Designing a nanobody against shikimate kinase

The binder covered a surface of Bacteroidota shikimate kinase formed by the C-terminal helix, a neighboring strand and the loops and helix ends around them. Structures were modelled, and computation alone decided whether a change strengthened binding, weakened it or left it unchanged.

Target sequence: MASGKSWLGRNLARELGLDFYDLDAMVEEKTGKTISAIFDEEGEEKFREKEREALHSTAELDNCVIATGGGTPCFYDNMQWMNTQGITLFIDAPVELLVKRLLGNEKRPLVKGMDEQQLTRFIEEKLAERLPFYNQSHLCLQPDGHSDRHLEVLVDYLGRFI

Starting nanobody: QVQLQESGGGLVQAGGSLRLSCKASGIISSFNIVTWYRQAPGKERELVALILNNGITRTVDSVKGRFTISRDNVQNTVYLEMNNLKPEDTAVYYCNANKRNIGNEYWGQGTQVTVSS

Structure prediction before any mutation:
């Protein structure tokens, strides 16, 4: 969500000599529509169906890093399915860091009109809903707010499994 | 405080079998990933096999069909069954165990496996 997963995933793949895929980009390529257009024209349920289809198509891919959306693990059996296909990683960002990132990113219309307290409560509620799924991941990284240090830690750690 | 202890290494004739064990002292039930590595003289350490908390395993091609990794959750022990051993399997074998949070990992001191021709 505001965790920087696509940037981290892309650079992790580069450092490990792996291909990189962004699941949202895969849905957009397959449908010819932006994620926003799918939501507006077909609704979330249809987006989640397309997302699952794109997710399952990654079973044919090897030696890659796949960045998913924050909601991906929470629908269908997606988290369980991902755990059978590869190593899953949850980036467990502190709520305060997520609030800071969202307040600094005006391209995110979801948070329009929210002050810091409202945004904090919104993030806490969303995480509470999603944590039962995220906590099923094989690995967890608790970032300290320095994205290049997260990358360095992950490259060192995950490189041992390749 | 968790410590890993490998056992089961030794000298064996080519074609023989060994079973390595990786047992932790203290709190054992929290392993999410357990990995066997090996390091032959003059070579880099290499991954051999791993097992995830959900029971899914992976073995590298060079030992596929000969080595099997398994886990006994009651005894919190991970085994590496090594069959049809070859001289090129000669190495120090290391157990590595990871709890879910990255950076929370443990290594054993290694056990020597020597396969004579």
């Amino acid at each position: 969500m505001a965790s920087g997963k696509s940037w981290l995933g892309r650079n992790l793949a580069r450092e490990l000599g792996l291909d990189f895929y962004d699941l949202d980009a895969m849905v957009e390529e397959k449908t010819g529509k932006t994620i926003s257009a799918i939501f507006d024209e077909e609704g979330e349920e249809k987006f989640r169906e397309k997302e699952r289809e794109a997710l399952h198509s990654t079973a044919e891919l090897d030696n890659c890093v796949i960045a998913t959306g924050g909601g991906t693990p929470c629908f269908y059996d997606n988290m369980q399915w991902m755990n059978t296909q590869g190593i899953t990683l949850f980036i467990d960002a502190p709520v305060e860091l997520l609030v800071k990132r969202l307040l600094g990113n005006e391209k995110r219309p979801l948070v329009k009109g929210m002050d810091e307290q409202q945004l904090t409560r919104f993030i806490e509620e969303k995480l509470a809903e999603r944590l039962p799924f995220y906590n099923q991941s094989h690995l967890c990284l608790q970032p300290d707010g320095h994205s290049d240090r997260h990358l360095e830690v992950l490259v060192d750690y995950l490189g041992r499994f390749i | 405080q968790v410590q890993l202890q490998e056992s089961g290494g030794g000298l064996v004739q080519a074609g023989g079998s060994l079973r390595l064990s990786c047992k932790a002292s203290g709190i054992i039930s929290s392993f999410n990933i357990v990995t066997w590595y090996r390091q032959a003289p003059g070579k880099e350490r290499e991954l051999v096999a791993l097992i995830l908390n959900n029971g899914i395993t992976r073995t590298v091609d060079s030992v596929k069909g000969r080595f099997t990794i398994s886990r006994d959750n009651v005894q919190n022990t991970v085994y590496l069954e090594m069959n049809n051993l070859k001289p090129e399997d000669t190495a120090v074998y290391y157990c590595n165990a990871n709890k879910r949070n990255i950076g929370n990992e443990y290594w054993g001191q290694g056990t020597q496996v020597t396969v004579s021709s």

Numbering runs sequentially along each chain, without an antibody scheme. Residues belong to the binder unless assigned to the target. Each mutant was built from and compared with the parent, the best design up to that point.

The first mutant, I56S, replaced a CDR2 isoleucine resting against target T84. It was predicted to be neutral, and the parent stayed. Serine made no lasting contact, suggesting that the isoleucine's contribution was small.

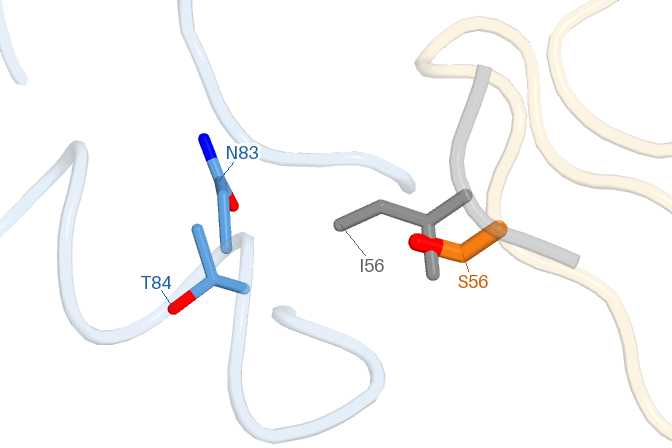
I56S near target N83 and T84, with the old side chain gray, the new one orange and target residues blue. In every panel, a dashed line is a polar contact in that particular model; a bond that most other predictions lack is treated as absent in the text.

L52F and E105R altered a CDR2 leucine lying against target H138 and a CDR3 glutamate forming a salt bridge with target R160. The pair was predicted to be deleterious and was dropped. No reliable binding arrangement emerged. Arginine facing arginine could be repulsive, and phenylalanine might crowd the histidine.

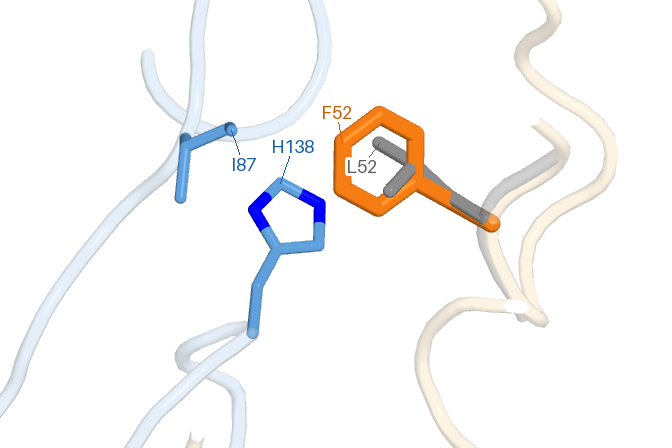
L52F near target I87 and H138, with the mutant laid onto the parent's pose.

In CDR3, R100G was combined with N101R. R100 lay along target N135 and H138 through C140, hydrogen bonding to S137 and the Y134 backbone, while N101 only grazed target C140. Predicted to be beneficial, this mutant became the parent. Glycine preserved only the backbone hydrogen bond to target C140, but R101 lay against target C140 and Q142 and hydrogen bonded to the latter. Its longer reach may have offset the losses.

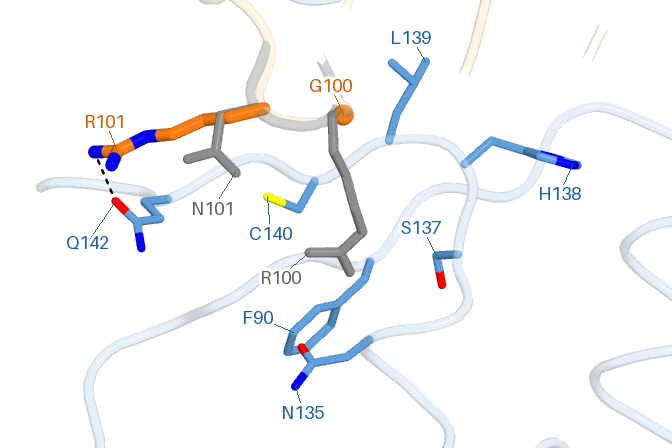
R100G and N101R beside target N135, S137, H138, C140 and Q142.

I56V and R58G came next, both in CDR2. I56 touched target T84, whereas R58, initially hydrogen bonded to the target F161 backbone, no longer had a steady partner. The prediction was strongly deleterious, so the parent stood. The complex could not be modelled with confidence, leaving the cause open, though glycine may have loosened the binder's local structure.

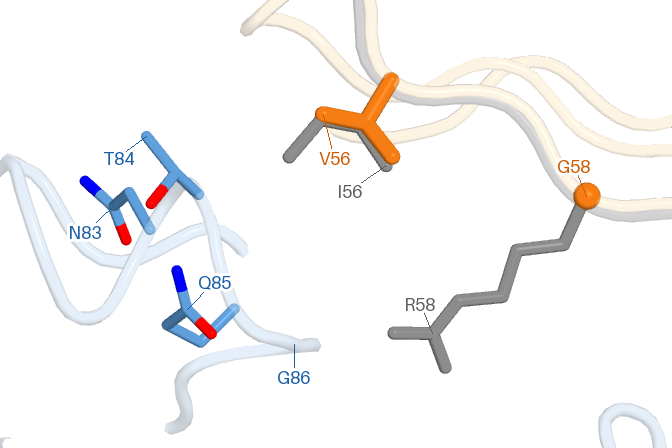
I56V and R58G near target N83 through G86, with the mutant laid onto the parent's pose.

N98I and G100M changed CDR3 residues that hydrogen bonded to target Y157 and the target C140 backbone, respectively. This mutant was predicted to be deleterious and was set aside. Its placement on the target was uncertain. Two greasy side chains may have suited this partly polar surface poorly, but neither was tested alone.

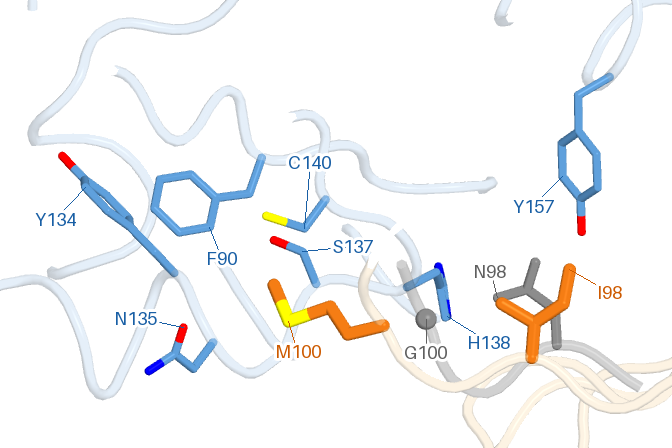
N98I and G100M near target N135, S137, C140 and Y157.

L50F enlarged a CDR2 leucine that sat against target F161. The replacement was predicted to be beneficial and was carried forward. Phenylalanine kept the same partner, and its broad aromatic ring probably covered the target's ring more fully.

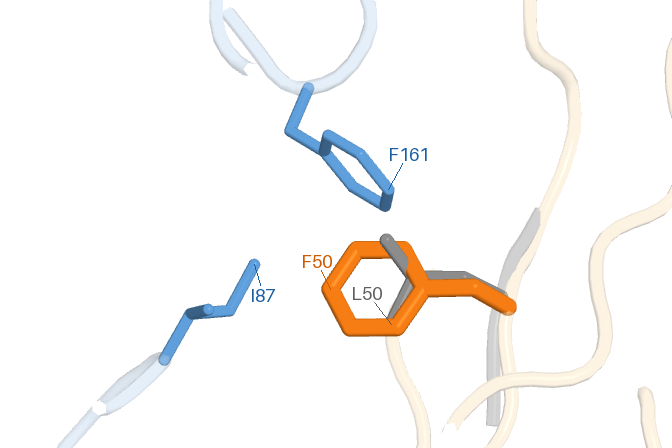
L50F beside target I87 and F161.

N104D put a negative charge at a CDR3 position with no regular target contact. The predicted effect was neutral, and the parent was retained. Aspartate also stayed clear of the target, which probably explains the tolerance. Elsewhere, I102 gained contacts with target L141, V153 and L154, while framework Y37 lost its hydrogen bond to target R160.

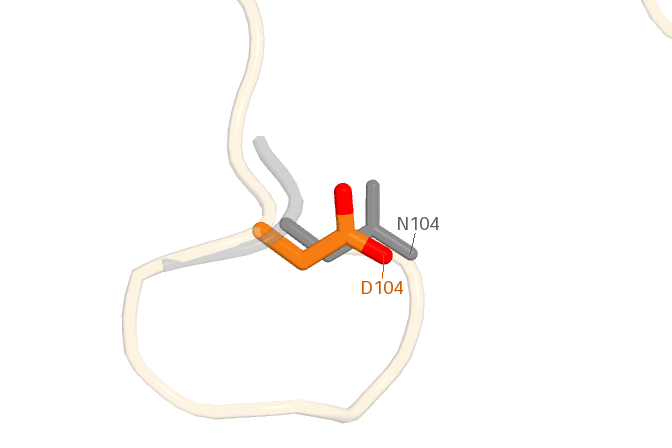
N104D, with no target residue close enough to be drawn.

I56V was then paired with G103E. I56 now just brushed target N83, and G103 in CDR3 had no stable partner. This combination was predicted to be beneficial and became the parent. Neither new side chain engaged the target much, but I33 in CDR1 reached target H138 and I102 reached target L141 and L154, while N98 lost its hydrogen bond to target Y157. Any gain was probably indirect. The result also cast suspicion on R58G in the earlier valine mutant.

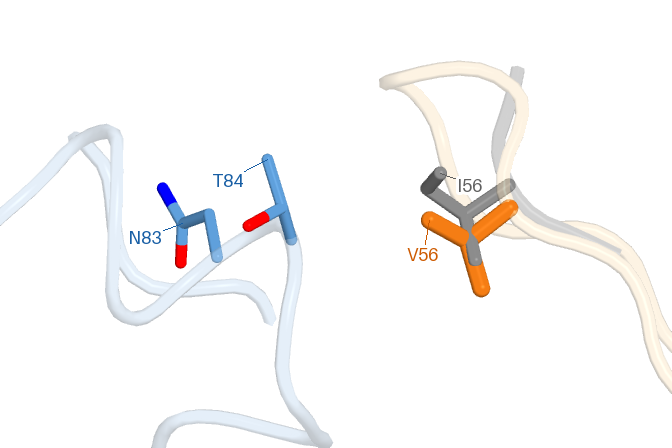
I56V near target N83 and T84.

L52Q and E105Q placed glutamines at the contact with target H138 and the salt bridge to target R160. The pair was predicted to be strongly deleterious and was discarded. Q52 hydrogen bonded to the histidine, and Q105 hydrogen bonded to the arginine and touched target Y157, while I102 lost target L141. The new hydrogen bonds apparently could not substitute for a hydrophobic side chain and a charge pair.

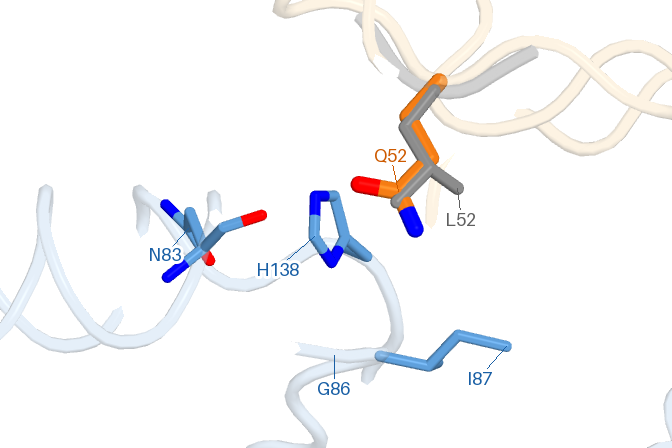
L52Q near target N83, G86, I87 and H138.

L52V and N53P changed the leucine against target H138 and a neighbor that scarcely reached it. With a deleterious prediction, this mutant was also left behind. Both new residues touched the histidine, but I102 again lost target L141. Valine may have fitted less well, or proline may have strained CDR2.

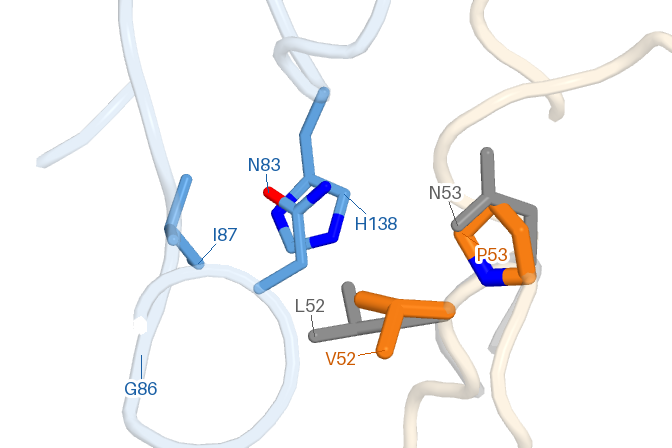
L52V and N53P near target N83, I87 and H138.

F50M and N54R replaced the ring against target F161 and a CDR2 asparagine hydrogen bonded to the target N83 backbone. They were predicted to be deleterious, and the parent remained. Methionine touched target I87 and F161, but arginine only skimmed target N83 and Q136, and I33 lost target F161. Losing the ring, the hydrogen bond or both could account for the decline.

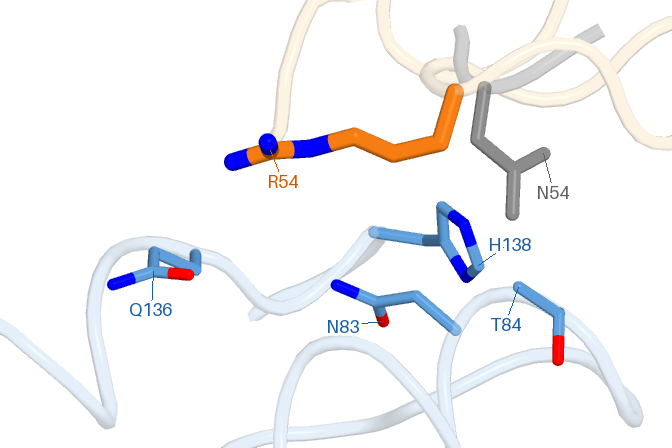
N54R near target N83, T84, Q136 and H138.

F50P changed the same contact with target F161 on its own. Proline was predicted to be deleterious and was not kept. It touched target R160 and F161, but the binder shifted, and framework L47 lost target F161 while I33 lost target H138. A small, rigid residue probably could not hold the arrangement that phenylalanine supported.

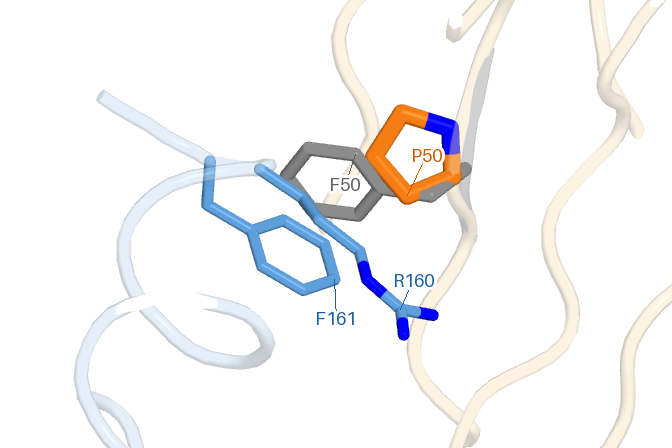
F50P beside target R160 and F161, with the parent laid onto the new pose.

G100R and R101N restored the starting residues where glycine bonded to the target C140 backbone and arginine contacted target C140 and Q142. The reversal was predicted to be neutral, leaving the parent in place. R100 recovered its hydrogen bonds to target Y134 and S137, and E103 formed a salt bridge with target R149. N101 still bonded to target Q142 but lost the close side-chain fit, so gains and losses may have balanced.

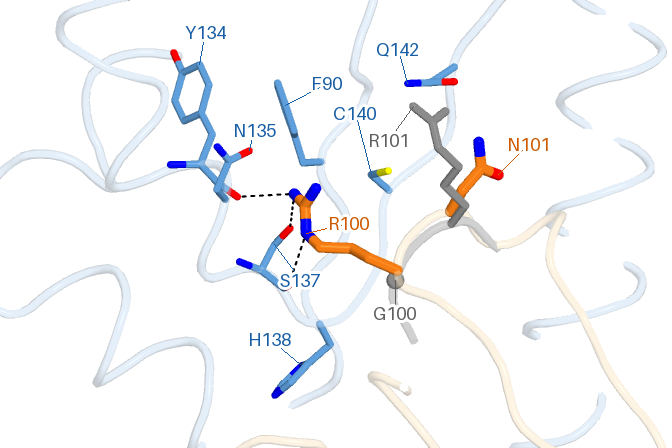
G100R and R101N beside target Y134, N135, S137, C140 and Q142.

F50L and R101F replaced the partners of target F161 and of target C140 and Q142. A strongly deleterious effect was predicted, and the parent was unchanged. Both positions kept their neighbors, but F101 could not hydrogen bond to the glutamine, I33 lost target F161, and Y37 lost its bond to target R160. Undoing L50F probably explained part of the drop, and the missing polar contacts may have added to it.

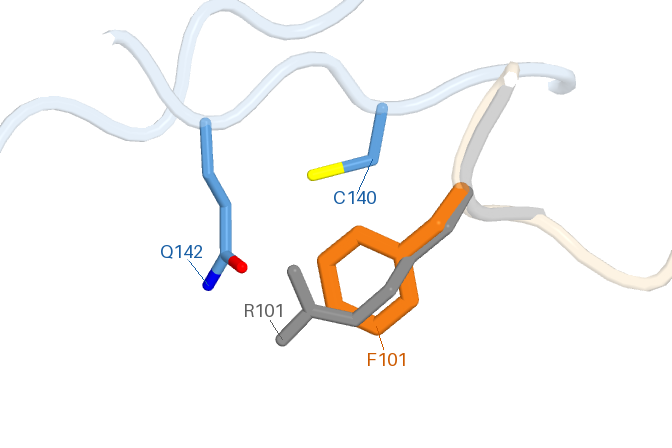
R101F beside target C140 and Q142.

K99P and G100R altered a CDR3 lysine without a steady contact and the glycine bonded to the target C140 backbone. The mutant was predicted to be beneficial and took over as parent. R100 kept that bond and added hydrogen bonds to target S137 and the backbones of Y134 and N135, this time with R101 still present. Proline made no consistent contact but may have stiffened the loop, so their shares could not be separated.

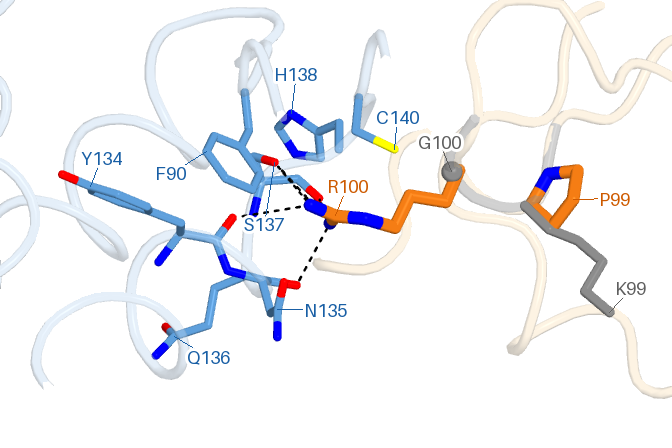
K99P and G100R beside target Y134 through H138 and C140.

R58T replaced an arginine that had no persistent target contact. It was predicted to be neutral and was not adopted. Threonine found no partner either, suggesting that the long, charged side chain was dispensable here.

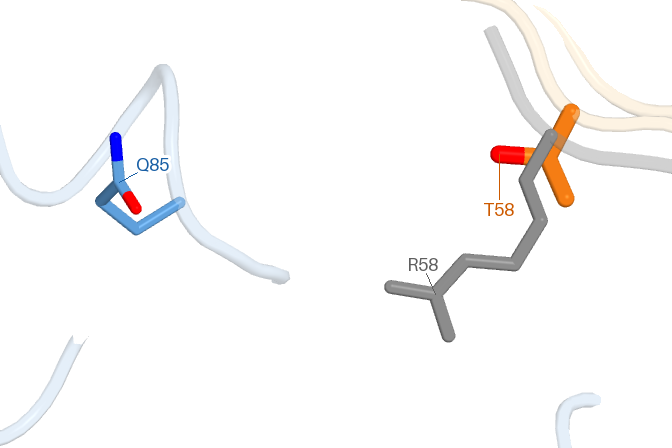
R58T near target Q85.

The best design overall carried L50F, I56V, K99P, N101R and G103E, with R100 restored. It was predicted to bind far better than the start, with moderate confidence in the modelled interface.

Final nanobody: QVQLQESGGGLVQAGGSLRLSCKASGIISSFNIVTWYRQAPGKERELVAFILNNGVTRTVDSVKGRFTISRDNVQNTVYLEMNNLKPEDTAVYYCNANPRRIENEYWGQGTQVTVSS

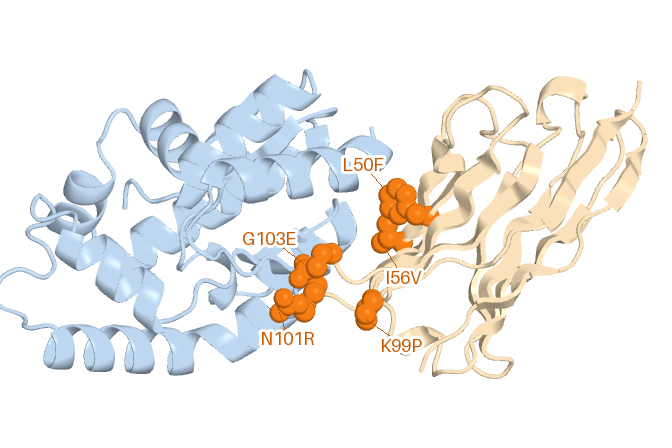
The final complex, with the target pale blue, the binder pale orange and side chains differing from the start as orange spheres.

The predictions favored a hydrophobic group around target F161, with an aromatic ring at 50 supported by I33 and L47. Along the target strand, they favored backbone bonding to C140, arginine at 100 for the target's Y134 to S137 segment, and arginine at 101 for target Q142. I102 supplied a nonpolar side chain for target L141, L154, Y157 and L158. Leucine at 52 against target H138 and glutamate at 105 against target R160 appeared worth keeping, although they were only changed in pairs. Positions 56, 58 and 104 tolerated small polar residues. The predictions disfavored smaller side chains at 50, especially proline, and combinations that removed the salt bridge, put glycine at 58 or exchanged CDR3 hydrogen bonds for hydrophobic bulk.